# Fitting a nanobody to a DUF2283 domain-containing protein

How does a binder grip a surface that is greasy, polar and charged all at once? This site on a DUF2283 domain-containing protein from Actinomycetota mixes aromatic rings and prolines with hydrogen-bonding groups, arginines and an aspartate, and each asks for a different partner. Every structure and outcome here is a computer prediction, untested by experiment.

The target sequence: MSLRAGPYTFNHVTYDGPSDVLYAAIASPGAAAERRPTPEAHVLRFDSRGRFAGIILVSPREQLEREGGVFISLPDGSRARVQGFDRLLGDTNEY

The starting nanobody: QVQLQESGGGLVQPGGSLRLSCAASGTDYGYNPMGWYRQAPGKERELVASISNDDDIDYAESVEGRFTISRDNVKNTLYLQMNSLKPEDTAMYYCRDFQTFSWGQGTQVTVSS

Predicted structure:
């Protein structure tokens, strides 16, 4: 199960439905060393070497229902639609 | 330290083809998300094609069907096969490593009759 935004595929996804918070990582990196907020109120995560490591989506189900999509500003400042979240919400019966 | 070096640009007639290469050196970035950008004189750099860390591929609408991005993870080399070239494809072409945010120095592509 994965999510996509811009050129990044997040292969390690954990969604906490009750809190509506999603954690997504590109790979199995070491501990995240830095977090940076985005204008959409989401979070970018970086490792100790400054490499982009993942994201935290805050209330993505709420955003999807109200705005028709989940969006995040990527490290270069460009805004991307997050792809794959609706599939994750529909009780995935296969991977 | 990551260094990216583009090559394969040149002058070509409309309808022709070129294959660009981007060699990565220093560290192994063969699985990193990578992309090709282009910049025409007086314009901003624009993303042309990208390949994700999981090999998912996207193209700009203006090049879809004509350009193909690929890579060789053993050689740490990113490719852009450009077919059916048009004068509007004339630009400096750059590769970028999206994990480290590194840029190459660019290779010029000129399409004219």
């Amino acid at each position: 199960m994965s999510l996509r935004a811009g050129p990044y595929t997040f292969n390690h996804v954990t969604y906490d439905g009750p809190s509506d918070v999603l954690y997504a990582a590109i790979a199995s990196p070491g501990a995240a060393a830095e977090r940076r907020p985005t204008p959409e109120a989401h979070v970018l995560r970086f490792d100790s070497r400054g490499r982009f490591a993942g994201i935290i989506l805050v209330s993505p189900r709420e955003q999807l229902e109200r705005e028709g999509g989940v969006f995040i500003s990527l490290p270069d400042g460009s805004r991307a639609r997050v792809q794959g979240f609706d599939r994750l919400l529909g009780d995935t019966n296969e991977y | 330290q990551v260094q990216l070096q583009e090559s394969g640009g040149g002058l070509v007639q409309p309808g022709g083809s070129l294959r660009l290469s981007c060699a990565a050196s220093g560290t192994d970035y063969g699985y990193n998300p990578m992309g090709w950008y282009r910049q025409a004189p007086g314009k901003e750099r624009e993303l042309v094609a990208s390949i994700s860390n999981d090999d998912d591929i996207d193209y700009a609408e203006s090049v879809e069907g004509r350009f193909t991005i690929s890579r060789d993870n053993v050689k740490n080399t990113l490719y852009l096969q450009m077919n059916s070239l048009k004068p509007e494809d004339t630009a400096m072409y750059y590769c970028r490593d999206f994990q480290t945010f590194s840029w190459g120095q660019g290779t010029q592509v000129t399409v004219s009759s």

Numbering runs sequentially along each chain, not by an antibody scheme. Of the nanobody's three binding loops, CDR1 initially rests on target Pro7 and Tyr8, CDR2 meets target Arg4 and Thr9, and CDR3 reaches from target Tyr8 across to Arg51, Pro75 and Asp76. We compare each mutant with the working design, the best so far.

## 1. Positions 54 and 57

Is Asp54 to Phe with Ile57 to Pro a gain or a loss for binding? A loss, the prediction says. In CDR2, Asp54 lay against target Thr9 and Ile57 grazed target Arg4, but the mutant cannot be placed reliably. The bulky ring or proline's constrained backbone could be responsible.

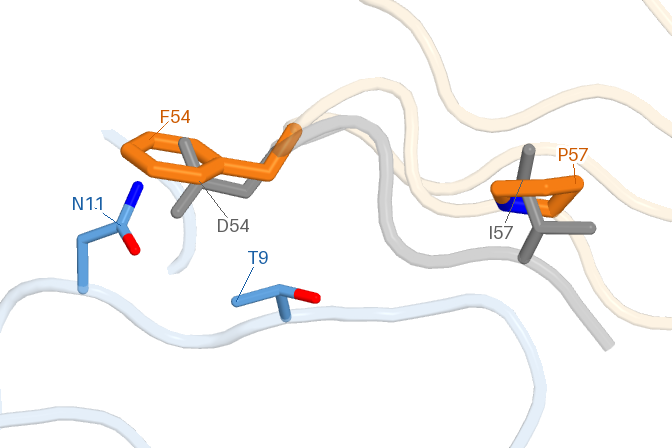
Asp54 to Phe and Ile57 to Pro, with old side chains gray, new ones orange, and target Thr9 and Asn11 blue. Dashes in these pictures mark polar contacts in a single prediction; the text counts only contacts that most of the models share.

## 2. Positions 51 and 54

True or false: Ile51 to Leu with Asp54 to Asn leaves binding about the same? True, as modelled. Leu51 gives up a faint touch on target Pro7, while Asn54 stays against target Thr9 and adds a hydrogen bond to target Asn11. These conservative swaps bring no net benefit, so we keep the starting design.

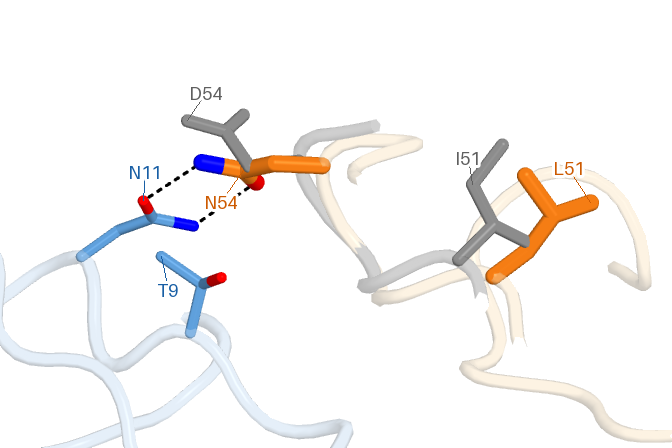
Asp54 to Asn and Ile51 to Leu, with target Thr9 and Asn11.

## 3. Position 99

Would we regret ordering Gln99 to Leu? No, predicted binding improves. In CDR3, Gln99 leaned on target Arg51 and hydrogen-bonded to the backbone of target Phe52. Leu99 bonds to Phe52 backbone to backbone and settles against target Tyr8. Covering that ring while keeping a hydrogen bond probably explains the gain, and this becomes the working design.

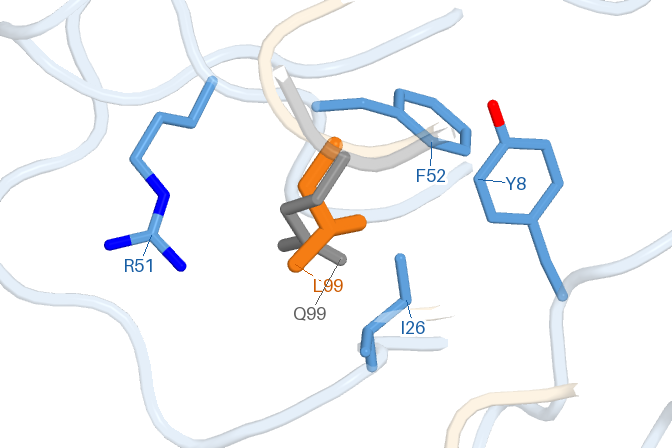
Gln99 to Leu, with target Tyr8, Ile26, Arg51 and Phe52.

## 4. Positions 32 and 100

Is Asn32 to Gln with Thr100 to Gly worth making? Not for binding, where no change is expected. Thr100 rested on target Arg51, which Gly100 only brushes, as does Gln32 from a previously unengaged position. Binder Asp97 gains a salt bridge to that arginine and Leu99 moves against it, perhaps compensating. We keep neither mutation.

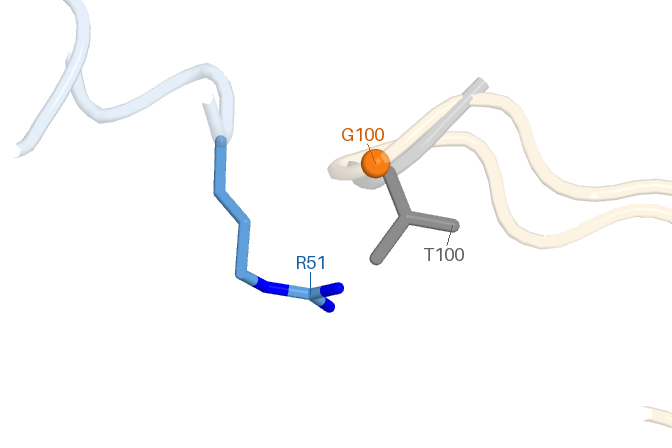
Thr100 to Gly, with target Arg51.

## 5. Positions 58 and 99

Would you call Asp58 to Met with Leu99 to Asn a gain or a loss? A large predicted loss, with no dependable bound arrangement. Methionine cannot make Asp58's salt bridge to target Arg4, and polar asparagine probably suits target Tyr8 less well than leucine did. Either could contribute.

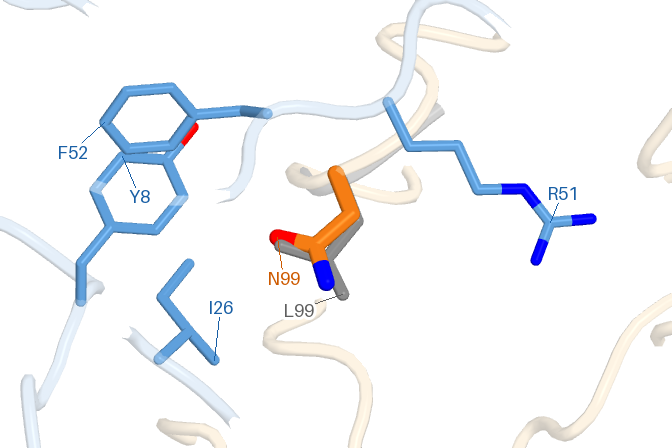
Leu99 to Asn, with target Tyr8, Ile26, Arg51 and Phe52.

## 6. Positions 52 and 54

Suppose I claim that Ser52 to Asp with Asp54 to Asn matches the working design: true or false? False; computed binding is far worse, and the complex is uncertain. Both original residues met target Thr9, Ser52 through a hydrogen bond. Since Asn54 was tolerated earlier, suspicion falls on replacing serine's small hydroxyl with a charged group.

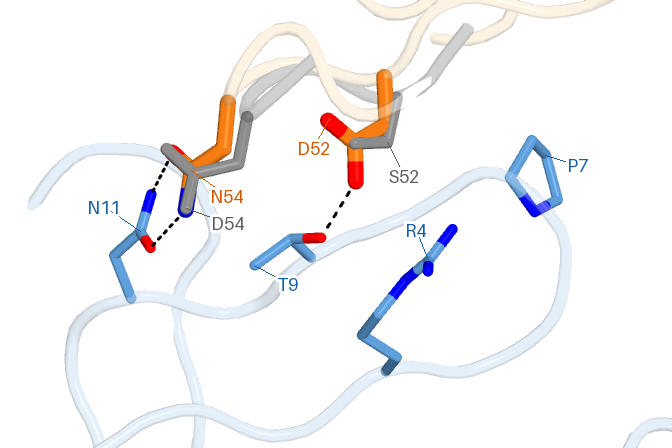
Ser52 to Asp and Asp54 to Asn, with target Arg4, Pro7, Thr9 and Asn11.

## 7. Positions 53 and 54

Is Asn53 to Lys with Asp54 to Asn an order we would regret? Probably; predicted binding falls sharply, and no trustworthy placement emerges. Asn53 sat alongside Asp54 against target Thr9 and hydrogen-bonded to its backbone. Long, charged lysine is the likelier culprit, being a poor substitute for a short amide.

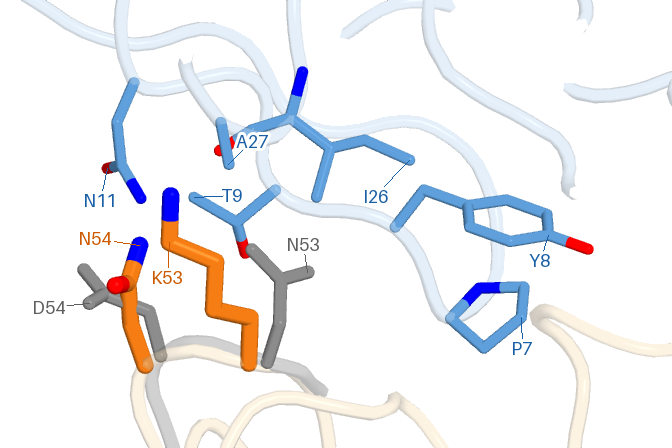
Asn53 to Lys and Asp54 to Asn, laid onto the earlier design's pose, with target Pro7, Tyr8, Thr9 and Asn11.

## 8. Positions 99 and 101

How about Leu99 to Arg with Phe101 to Leu: worth it? Probably not; binding is predicted to fall. Arg99 keeps the backbone bond to target Phe52 and gains a salt bridge to target Asp47, but leaves target Tyr8 and brings positive charge near target Arg51. Phe101 covered target Phe46, Phe52 and Pro75, whereas Leu101 reaches only Pro75. Repulsion and lost packing may together outweigh the new bridge.

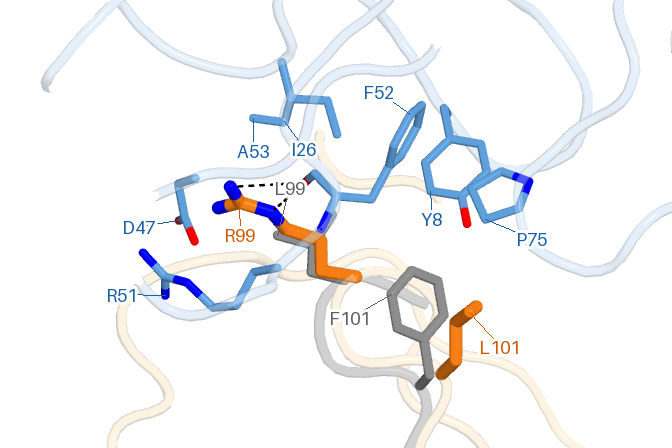
Leu99 to Arg and Phe101 to Leu, with target Tyr8, Asp47, Arg51, Phe52 and Pro75.

## 9. Positions 56 and 57

In your view, is Asp56 to Ile with Ile57 to Thr a gain or a loss? A predicted gain, and we carry both forward. Ile56 still lies against target Arg4, although the salt bridges from binder Asp56 and Asp58 disappear. Position 57 has no lasting contact before or after. Isoleucine may suit arginine's hydrocarbon stem, but neither mutation is tested alone.

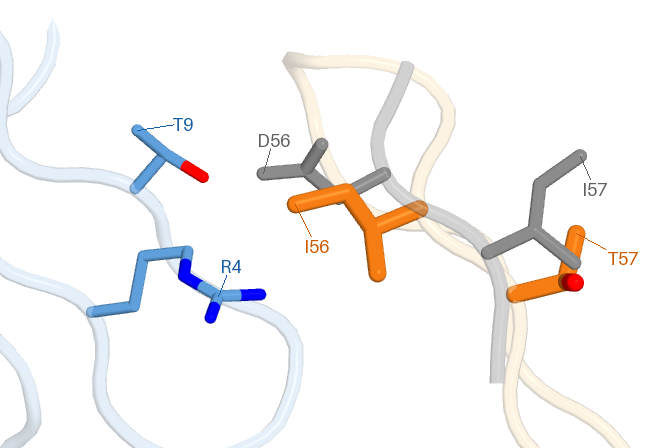
Asp56 to Ile and Ile57 to Thr, with target Arg4 and Thr9.

## 10. Positions 29 and 31

True or false: Tyr29 to Phe with Tyr31 to Asn makes little difference? False; modelled binding is better, and both join the working design. Neither CDR1 position touches the target consistently before or after, so the contacts do not explain this result.

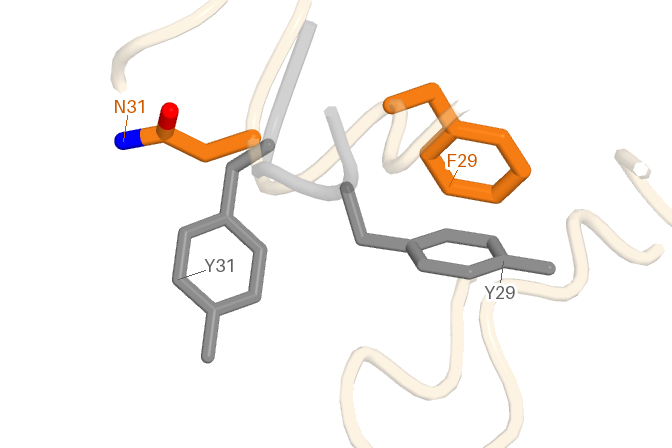
Tyr29 to Phe and Tyr31 to Asn, with no target residue near enough to draw.

## 11. Position 55

Would you regret Asp55 to Gly? Not really; expected binding is about unchanged. Neither residue engages the target steadily from this CDR2 position, which may be why the charge is dispensable. The working design keeps Asp55.

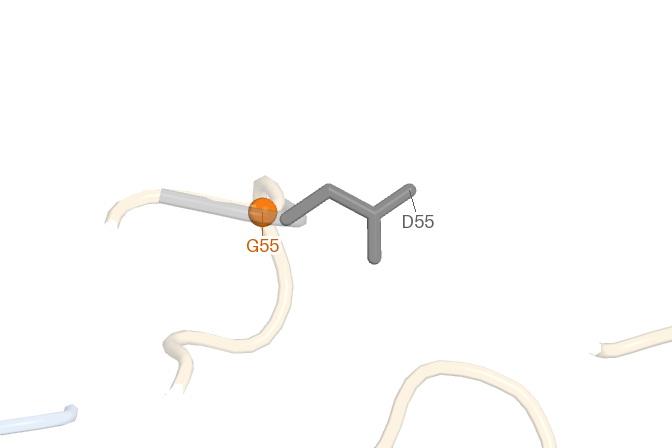
Asp55 to Gly, with no target residue near enough to draw.

## 12. Positions 30 and 101

Is Gly30 to Ile with Phe101 to Leu worth a try? Probably not; predicted binding weakens. Position 30 makes no steady contact either way, while Leu101 again holds target Pro75 but loses target Phe46 and Phe52. That loss may matter in this setting, or replacing flexible glycine may strain CDR1.

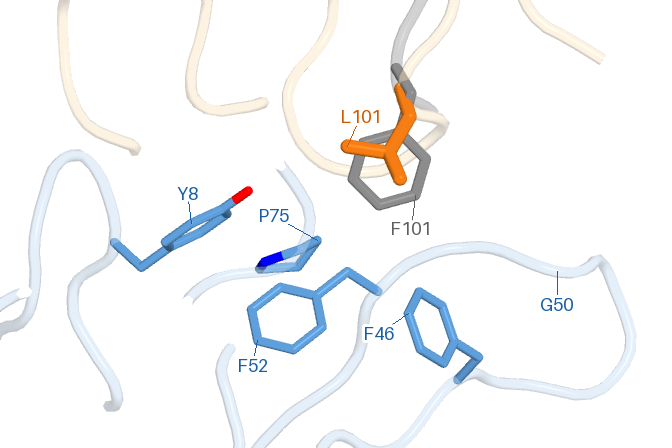
Phe101 to Leu, with target Tyr8, Phe46, Phe52 and Pro75.

## 13. Positions 98 and 101

Which is Phe98 to Tyr with Phe101 to His, a gain or a loss? A large computed loss, leaving the binding geometry unresolved. Phe98 nestled against target Pro7 and Tyr8, with a backbone hydrogen bond to the latter, and Phe101 covered target Phe46, Phe52 and Pro75. Both replacements add polar atoms, plausibly unwelcome on these greasy surfaces.

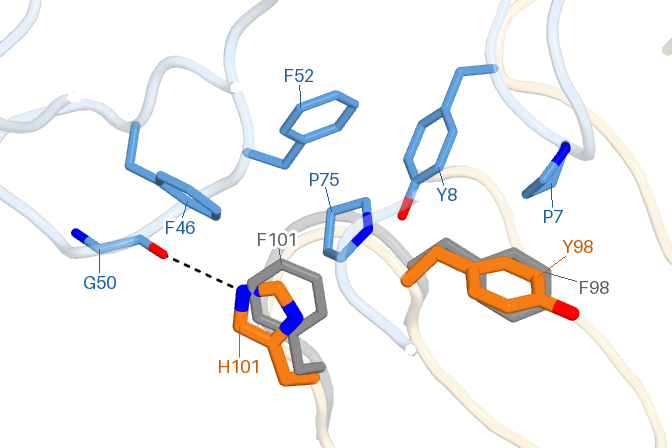
Phe101 to His and Phe98 to Tyr, with target Pro7, Tyr8, Phe46, Phe52 and Pro75.

## 14. Position 54

Is it true that the Asp54 to Leu mutant binds about as well as the working design? No, it is predicted to bind far worse. Yet leucine keeps aspartate's contact with target Thr9 and adds target Asn11, while binder Ser52 regains its hydrogen bond to Thr9. Contacts alone do not explain the drop. Taken with the Asn and Phe mutants, it suggests that this position prefers a small polar side chain.

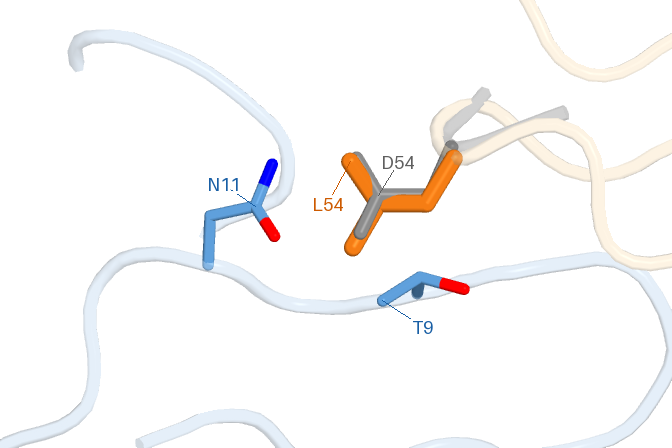
Asp54 to Leu, with target Thr9 and Asn11.

## 15. Positions 52 and 101

Might we regret ordering Ser52 to Lys with Phe101 to Trp? Probably; modelled binding is much worse, with no convincing fit. Ser52 skimmed target Pro7 and Thr9, and Phe101 lay on target Phe46, Phe52 and Pro75. Both replacements are larger and may crowd the interface, and lysine again puts charge at position 52.

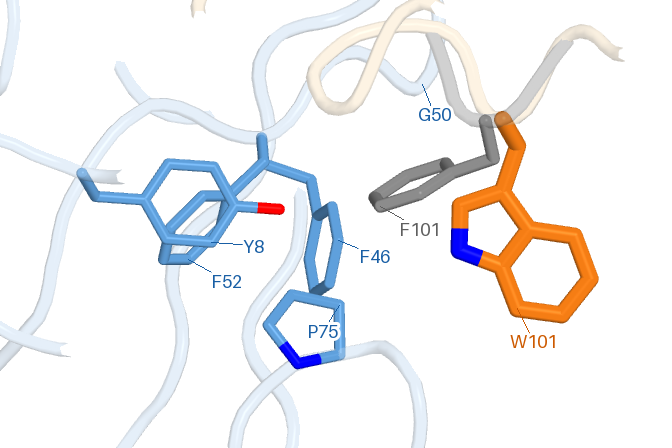
Phe101 to Trp, laid onto the earlier design's pose, with target Phe46, Phe52 and Pro75.

## 16. Positions 32 and 101

Is Asn32 to Pro with Phe101 to Leu worth making? Probably, yes; a gain is predicted, and we keep both. Leu101 trades target Phe46 and Phe52 for target Asp76, staying on Pro75. Salt bridges appear from binder Asp28 to target Arg51 and from binder Arg96 to target Asp76, while Leu99 leaves target Tyr8.

Position 32 has no steady contact before or after. Since Leu101 also appeared in two losing mutants, proline may reshape CDR1 in a way that suits it, although neither mutation is isolated.

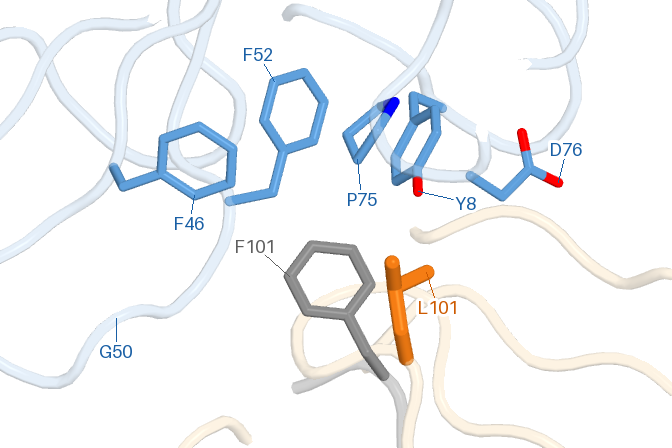
Phe101 to Leu, with target Phe46, Phe52, Pro75 and Asp76.

## What does this target want?

That last mutant is the best overall, with a confidently modelled interface and far better predicted binding than the start. It carries Phe29, Asn31, Pro32, Ile56, Thr57, Leu99 and Leu101.

Its sequence: QVQLQESGGGLVQPGGSLRLSCAASGTDFGNPPMGWYRQAPGKERELVASISNDDITDYAESVEGRFTISRDNVKNTLYLQMNSLKPEDTAMYYCRDFLTLSWGQGTQVTVSS

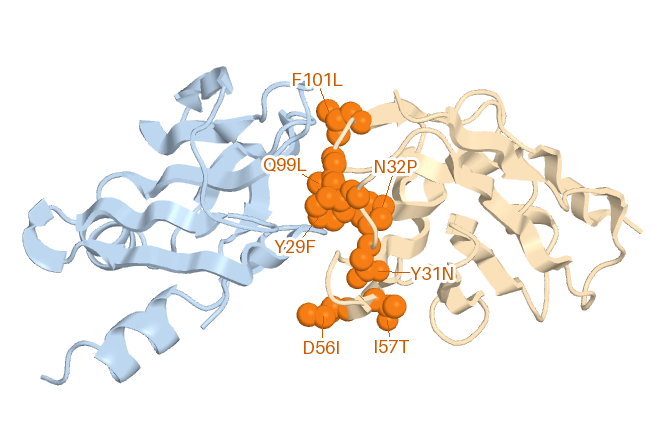
The final complex, with the target pale blue, the binder pale orange and side chains that differ from the start as orange spheres.

The predictions favor nonpolar cover for target Pro7 and Tyr8, supplied by binder Pro33 and Phe98. At binder position 99 they favor leucine, whose backbone bonds to target Phe52. Position 101 appears to want a hydrophobic side chain against target Pro75, either Phe or Leu depending on the rest of the design. Further packing comes from Phe29 on target Ala27, Ile56 on target Arg4 and Thr100 on target Arg51.

Around target Thr9, they favor short hydrogen-bonding side chains, binder Asn53 and Asp54, with a small serine at 52. Complementary charges complete the interface: binder Asp28 pairs with target Arg49 and Arg51, and binder Arg96 with target Asp76. Salt bridges to target Arg4 seem dispensable.

The predictions argue most directly against leucine at binder position 54. With less certainty, because the mutations came in pairs, they disfavor charge at 52, lysine at 53, Asn or Arg at 99, and more polar rings at 98 and 101. An added contact does not by itself mean better predicted binding.